Biochemist: The target is a putative nickel-responsive regulator from Hydrogenobaculum: MENMDRAKIERICITIPKELVDFIDKKVEQSYASRSEFIRDLVREAIVEDEWKDENNELIGVLVIIYDHHKRELTQKLLDIQHNHYINILCTTHIHIDHNNCLESIMIKGPSQTIIETVNVIAGLNGVKFAKLVKASKL

The starting design is a 75-residue minibinder: GYIYFRFYYDKEGGFSDESYKEFSKEFKAIIKAKAEKIKYYEKLSKEELIEFAIQLAELEIEFAKLIEKIEKEKQ

Predicted complex (target, then binder):
Amino acid sequence: MENMDRAKIERICITIPKELVDFIDKKVEQSYASRSEFIRDLVREAIVEDEWKDENNELIGVLVIIYDHHKRELTQKLLDIQHNHYINILCTTHIHIDHNNCLESIMIKGPSQTIIETVNVIAGLNGVKFAKLVKASKL
Amino acid sequence: GYIYFRFYYDKEGGFSDESYKEFSKEFKAIIKAKAEKIKYYEKLSKEELIEFAIQLAELEIEFAKLIEKIEKEKQ
Repeated sequence: MENMDRAKIERICITIPKELVDFIDKKVEQSYASRSEFIRDLVREAIVEDEWKDENNELIGVLVIIYDHHKRELTQKLLDIQHNHYINILCTTHIHIDHNNCLESIMIKGPSQTIIETVNVIAGLNGVKFAKLVKASKL
Repeated sequence: GYIYFRFYYDKEGGFSDESYKEFSKEFKAIIKAKAEKIKYYEKLSKEELIEFAIQLAELEIEFAKLIEKIEKEKQ
């Protein structure tokens, strides 16, 4: 079996003010199996943000948008991006929600700075109601 | 509503057609199951749509890491 060795786990002990522990426990109750899982995800997010600051990294991000498909600027911009030599759109998932709303996730690979600039342009297009870049780690 | 997928794939450096079909079938099934909830909630709040969209993106990131690993093994 070519299974990778499991990551070595270390036990740490920390002290945290009660009000912050209450916030942690609220999040765990909602979405996580344990305090450790929640804290691990927070640390992972910090690592991802650091990785995205390095402008030479070639990274993957998923741009999530909600938009009105009757506004044609987005479609034309996506076509323009496909001709960009520094960015690759790997796949898109399109969900038609109702007459005025489409949800689309757009997986983009390229230099982190270029992806962020592209996302900022798309977020400003007429008809885009929500835009969020979900940043993937190198790991 | 309806759901569709587009995959952009450099055939010169990509999967075999059979591996691509098998992999995309499983990926599409996972995304479709997630998207069925959005049809149920389409009359509900903007915040719920955004939460669904973020969950979708997280699953797509796991898929992208798998594609990247497979493409590395071909180079």

Where does it sit?

Structural biologist: Structures and binding outcomes here are in silico predictions, not measurements. The binder's strand pairs with the target's backbone from Leu90 to His96. Its second helix lies across the target's sheet, covering Ile60, Val62, Leu103 and Val134. Each mutant is built on, and compared with, the best binder so far, the reference.

Biochemist: Does Leu56Arg + Glu68Pro bring stronger binding than the starting design?

Structural biologist: No, predicted binding weakens greatly. Binder Leu56 grazes target Ile95 and Glu68 forms a salt bridge with target Lys109, but the mutant cannot be placed reliably. Arginine may bury a charge, and proline may disrupt the helix.

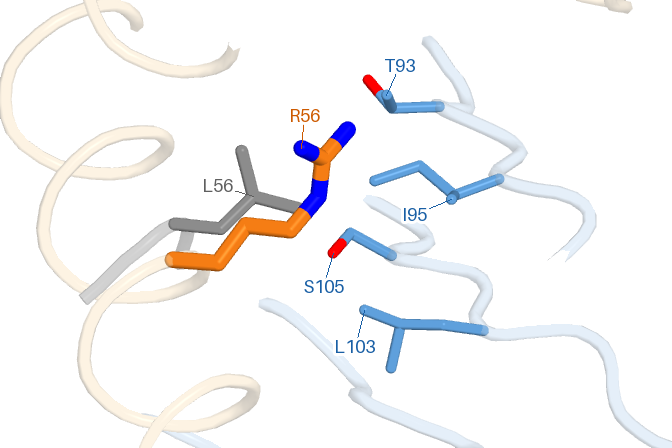
Leu56Arg near target Thr93, Ile95 and Ser105, with the old side chain gray, the new one orange and target residues blue. Only one of the repeated predictions is pictured each time, with dashes for its possible hydrogen bonds; the discussion ignores those that don't recur across predictions.

Biochemist: Would you expect Ile38Asn + Lys65Phe to destabilise the complex?

Structural biologist: No, predicted stability stays about the same, so the reference stands. Binder position 38 loses only marginal contacts. Position 65 trades a hydrogen bond to target Ser137 for packing along Ala136 to Lys138, perhaps an even exchange.

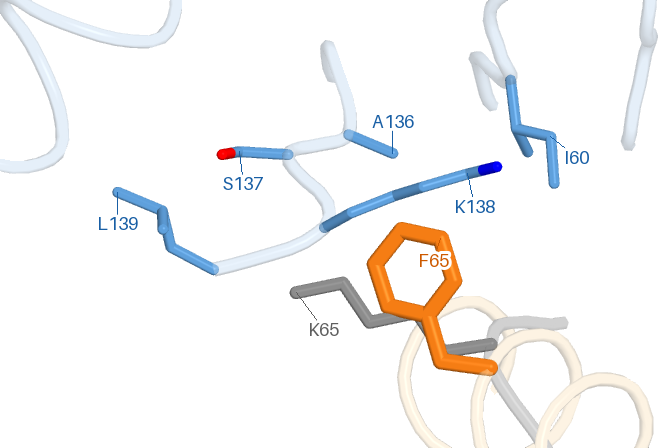
Lys65Phe beside target Ala136, Ser137, Lys138 and Leu139.

Biochemist: Estimate whether Ala64Tyr + Glu68Val improves, impairs or maintains binding.

Structural biologist: It is predicted to improve it. Binder Tyr64 keeps alanine's contacts with target Ile60 and Met107 and also reaches Leu90. Binder Val68 gives up the salt bridge and rests against target Leu139. Added hydrophobic burial may outweigh the lost charge pair. Both edits carry forward.

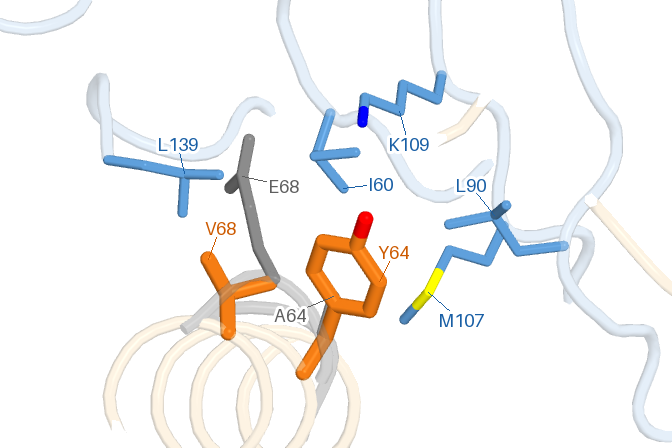
Ala64Tyr + Glu68Val with target Ile60, Leu90, Met107, Lys109 and Leu139.

Biochemist: I'm thinking about Gly1His + Ile3Ser + Phe27Gln. Worth it?

Structural biologist: Probably not; binding is predicted to fall. Binder position 3 leaves target Ile95, the pose shifts, and backbone hydrogen bonds to target His94 and His96 disappear. Binder positions 1 and 27 have little contact to lose, but making both 3 and 27 polar may loosen the strand's hydrophobic support.

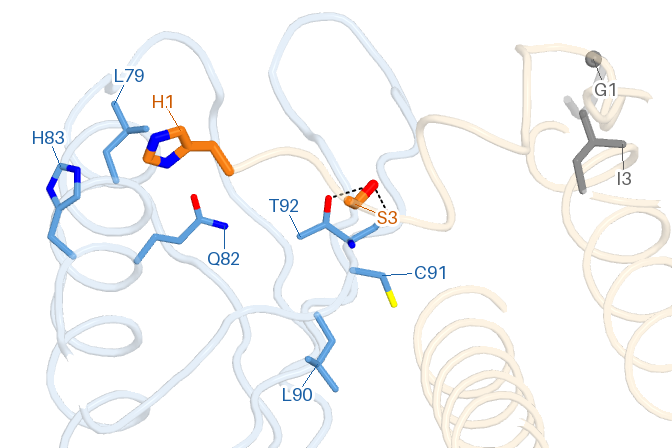
Ile3Ser + Gly1His near target Gln82, Leu90, Cys91 and Thr92, with the old binder laid onto the new pose.

Biochemist: Does Arg6Glu + Gly13Ile + Ile61Thr bind more strongly than the reference?

Structural biologist: No, modelled binding weakens. Binder Ile61 spans target Val62, Val134 and Ala136, while the smaller, polar threonine keeps only Ala136. That seems the likeliest cause, since binder position 6 retains its backbone bond to target Thr92 and position 13 stays off the interface.

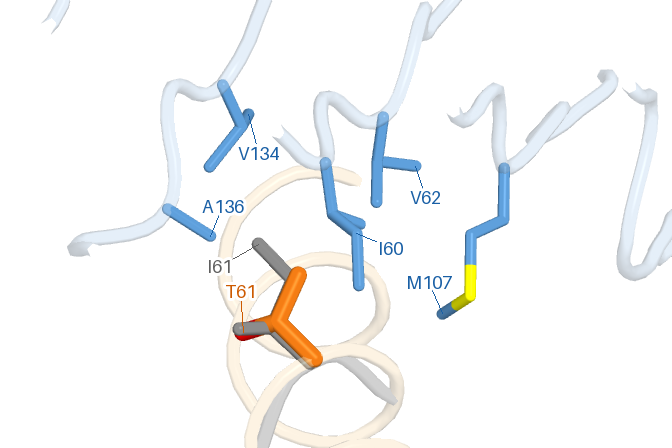
Ile61Thr among target Val62, Val134 and Ala136.

Biochemist: Would Tyr2Gly + Lys46Phe destabilise the complex?

Structural biologist: No, the complex is predicted to be stabilised, and this becomes the reference. Binder Gly2 loses the ring's contact with target His96 but keeps the backbone bond. Where binder Lys46 only brushes target Lys129, phenylalanine settles against Ile66, Lys129 and Phe130, plausibly more than repaying that loss.

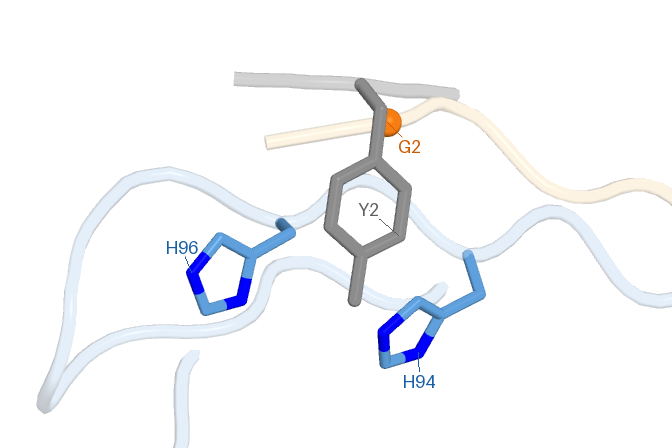
Tyr2Gly beside target His94 and His96.

Biochemist: What is your estimate for Tyr8Phe + Ala57Thr?

Structural biologist: It greatly impairs predicted binding. Binder Phe8 keeps tyrosine's contacts with target Ile89 and Leu90. Binder positions 57 and 61 both lose target Val134, and packing also loosens at 52 and 53. Branched threonine may prop the helix off the sheet, though the missing tyrosine hydroxyl could matter too.

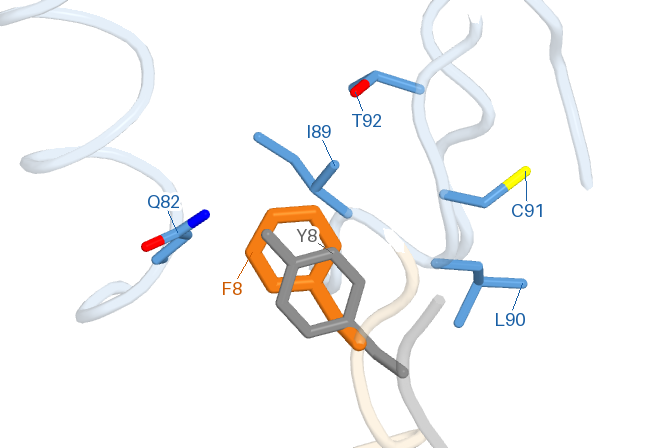
Tyr8Phe with target Gln82, Ile89 and Leu90.

Biochemist: Is Tyr4Asp + Phe5Val + Glu58Lys worth making?

Structural biologist: Probably, yes. A gain in binding is predicted, and all three carry forward. Binder Asp4 loses packing against target His94 but keeps the backbone bond, Val5 still meets target Thr93, and Lys58 remains peripheral. Binder Phe27 now reaches target Cys91, and Tyr41 reaches target Ile95 and Ile97, while binder Phe7 and Ala53 lose contacts. Smaller strand residues may let the binder resettle, but no single edit can be credited.

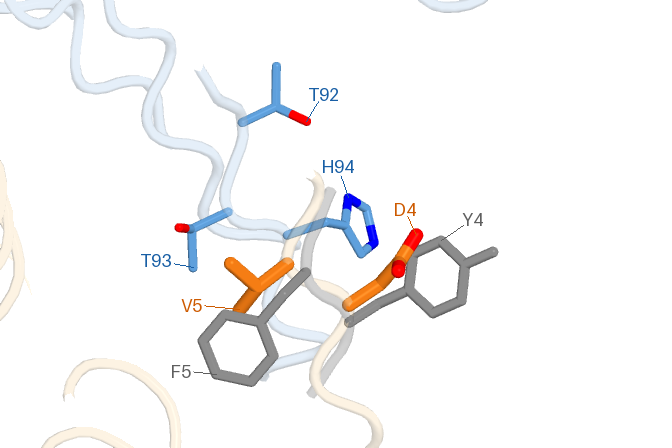
Tyr4Asp + Phe5Val opposite target Thr92, Thr93 and His94.

Biochemist: Does Ile31Leu + Ile50Leu + Lys65Ile strengthen binding?

Structural biologist: No, computed binding weakens sharply. Binder position 31 draws back from target Thr93, and position 65 loses its hydrogen bonds to target Ser137. Binder Leu50 still meets target Phe130, but nearby Phe46 loses target Ile66 and Lys129. Leucine's different branching may disturb the fit.

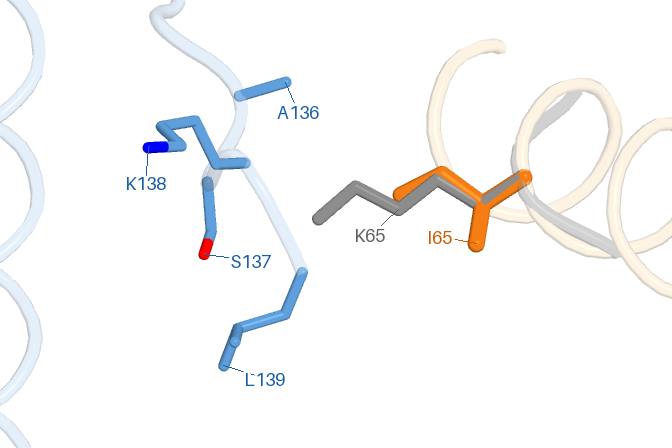
Lys65Ile near target Ser137 and Leu139.

Biochemist: Would you expect Ile50Leu + Ile54Ala + Glu60Gly to destabilise the complex?

Structural biologist: Yes, severe destabilisation is predicted. Binder Glu60 hydrogen-bonds to target Thr93 and Ser105, which glycine cannot reach. Binder Ala54 scarcely meets target Lys132, where isoleucine packs, while Leu50 keeps target Phe130. Any of the three could contribute.

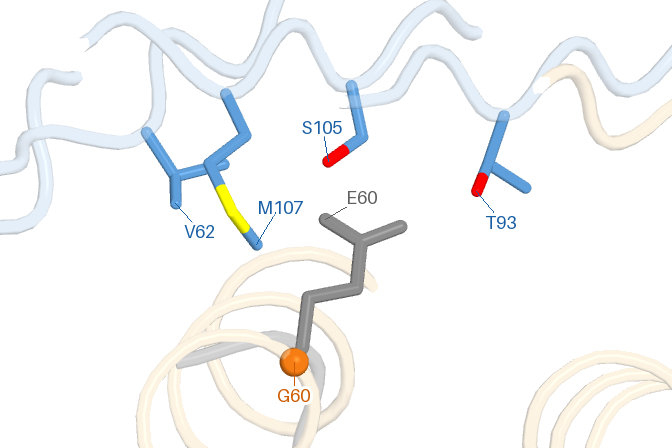
Glu60Gly with target Thr93, Ser105 and Met107.

Biochemist: Estimate the effect of Glu47Gln + Lys65Ile.

Structural biologist: Predicted binding is about maintained, and the reference stays. Binder position 47 makes no lasting contact either way, and Ile65 loses target Ser137 and Leu139. Lysine's contacts thus look dispensable, which points to the leucine edits in the earlier mutant containing Lys65Ile.

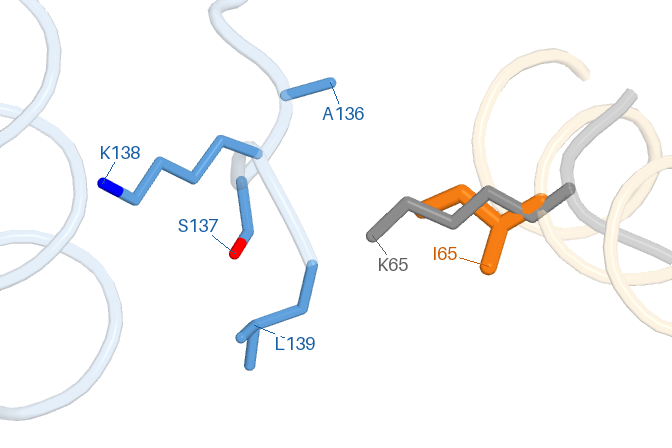
Lys65Ile alongside target Ala136 to Leu139.

Biochemist: I'm considering Phe7Val + Tyr8Leu + Glu60Gly. Worth it?

Structural biologist: Probably not; binding is predicted to fall steeply. Binder position 7 stays marginal, Leu8 loses tyrosine's contact with target Cys91, and the hydrogen bonds to target Thr93 and Ser105 vanish again. Binder Tyr41 and Phe46 also lose packing, so the damage may spread.

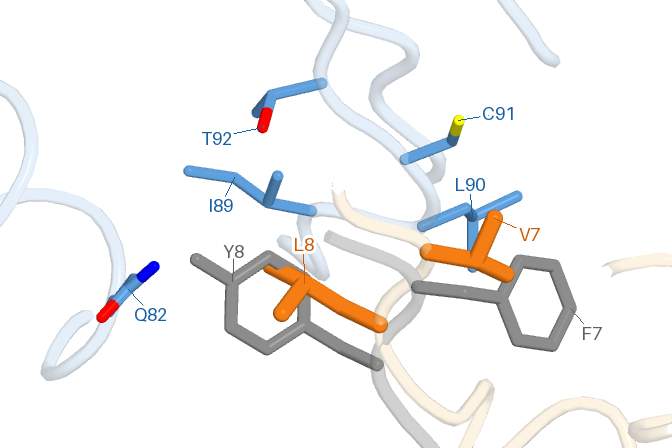
Tyr8Leu + Phe7Val beside target Ile89, Leu90 and Cys91.

Biochemist: Does Phe23Leu + Glu60Gly give stronger binding?

Structural biologist: No, predicted binding is far weaker. Binder position 23 is off the interface, so suspicion falls on losing Glu60, whose carboxylate suits the hydroxyls of target Thr93 and Ser105. Binder Phe27 and Tyr41 lose contacts too, and either edit might also unsettle the fold.

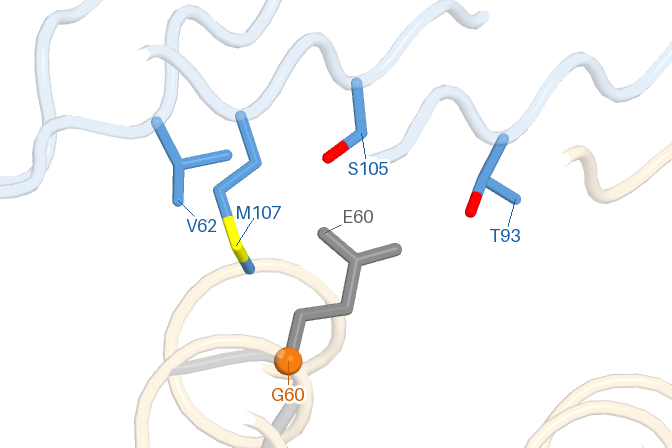
Glu60Gly facing target Val62, Thr93 and Ser105.

Biochemist: Would Tyr8Leu + Glu47Gln + Ile50Leu make the complex less stable?

Structural biologist: Yes, it is expected to be much less stable. Binder Leu8 keeps its backbone bond but stops packing against target Leu90 and Cys91, and binder Asp10 loses a salt bridge to target Lys109. Binder Leu50 gains target Ile66, yet every mutant carrying it fares badly, so it remains suspect.

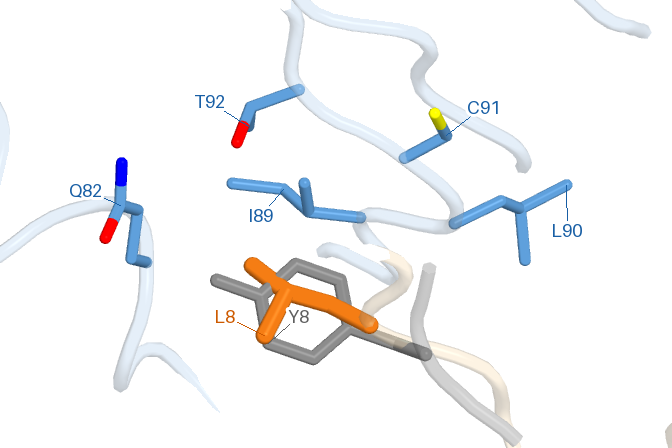
Tyr8Leu against target Ile89, Leu90 and Cys91.

Biochemist: Does Ile54Val + Ile61Phe improve, impair or maintain binding?

Structural biologist: It strongly impairs modelled binding. Binder Val54 keeps target Lys132 and adds Val134. Binder Phe61 leaves target Val62 and Val134 for Ile60, and Lys65 loses a hydrogen bond to target Ser137. The ring is probably too bulky for isoleucine's niche.

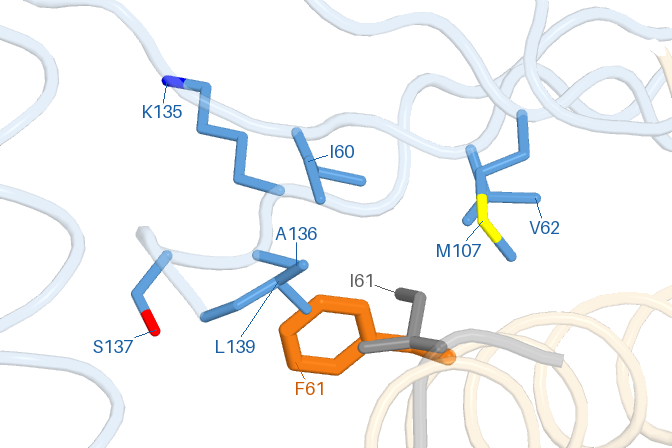
Ile61Phe among target Ile60, Val62 and Ala136.

Biochemist: How about Glu12Lys + Glu47Gln? Worth it?

Structural biologist: Probably not; weaker binding is predicted. Binder Glu12 lies near target Glu58, so lysine might be expected to relieve repulsion, but it merely skims target Asn88. Binder Gln47 stays out of contact, and packing elsewhere is both gained and lost. The contacts don't clearly explain this result.

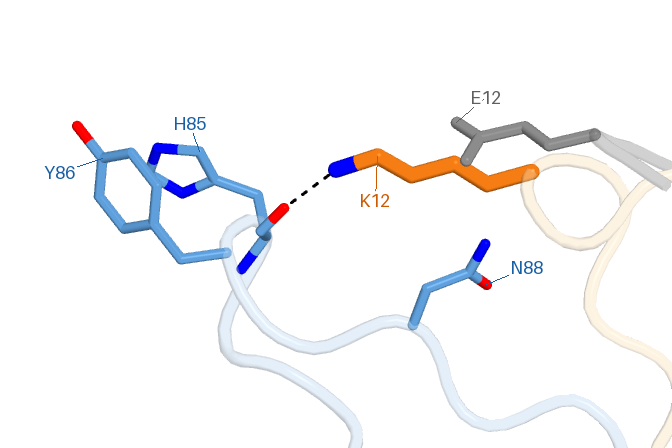
Glu12Lys near target His85, Tyr86 and Asn88, with the old binder laid onto the new pose.

Biochemist: Which design comes out best?

Structural biologist: The one carrying Tyr2Gly + Tyr4Asp + Phe5Val + Lys46Phe + Glu58Lys + Ala64Tyr + Glu68Val. Its interface is confidently modelled, and it is predicted to bind far better than the start: GGIDVRFYYDKEGGFSDESYKEFSKEFKAIIKAKAEKIKYYEKLSFEELIEFAIQLAKLEIEFYKLIVKIEKEKQ

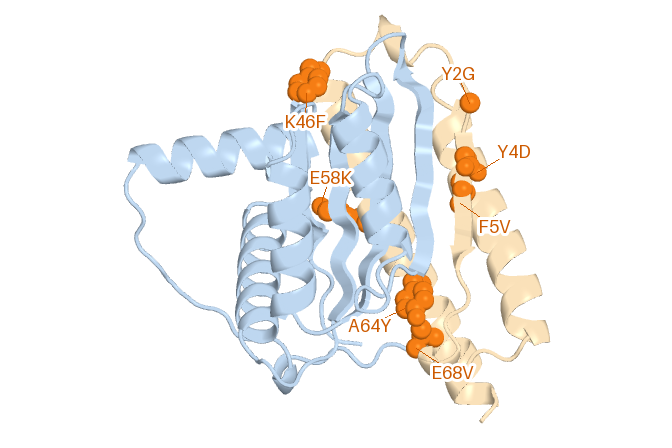
The final complex, with the target pale blue, the binder pale orange and side chains that differ from the start as orange spheres.

Biochemist: So what does this target want from a binder?

Structural biologist: The predictions favour a strand paired with target Leu90 to His96. Smaller side chains suffice at binder positions 2, 4 and 5, while hydrophobic Ile3 and aromatic Tyr8 look worth keeping.

Along the binder's helix, they favour aromatics at 46 and 64, reaching target Phe130 and Leu90 respectively. Between these, they favour isoleucine at 50 and 61, a small alanine at 57, and glutamate at 60 to pair with the target's hydroxyls. Binder position 65 is tolerant.

Because edits come in groups, these assignments are inferences. The predictions argue against removing Glu60, reshaping the snug hydrophobic residues, or putting proline or a buried arginine into that helix.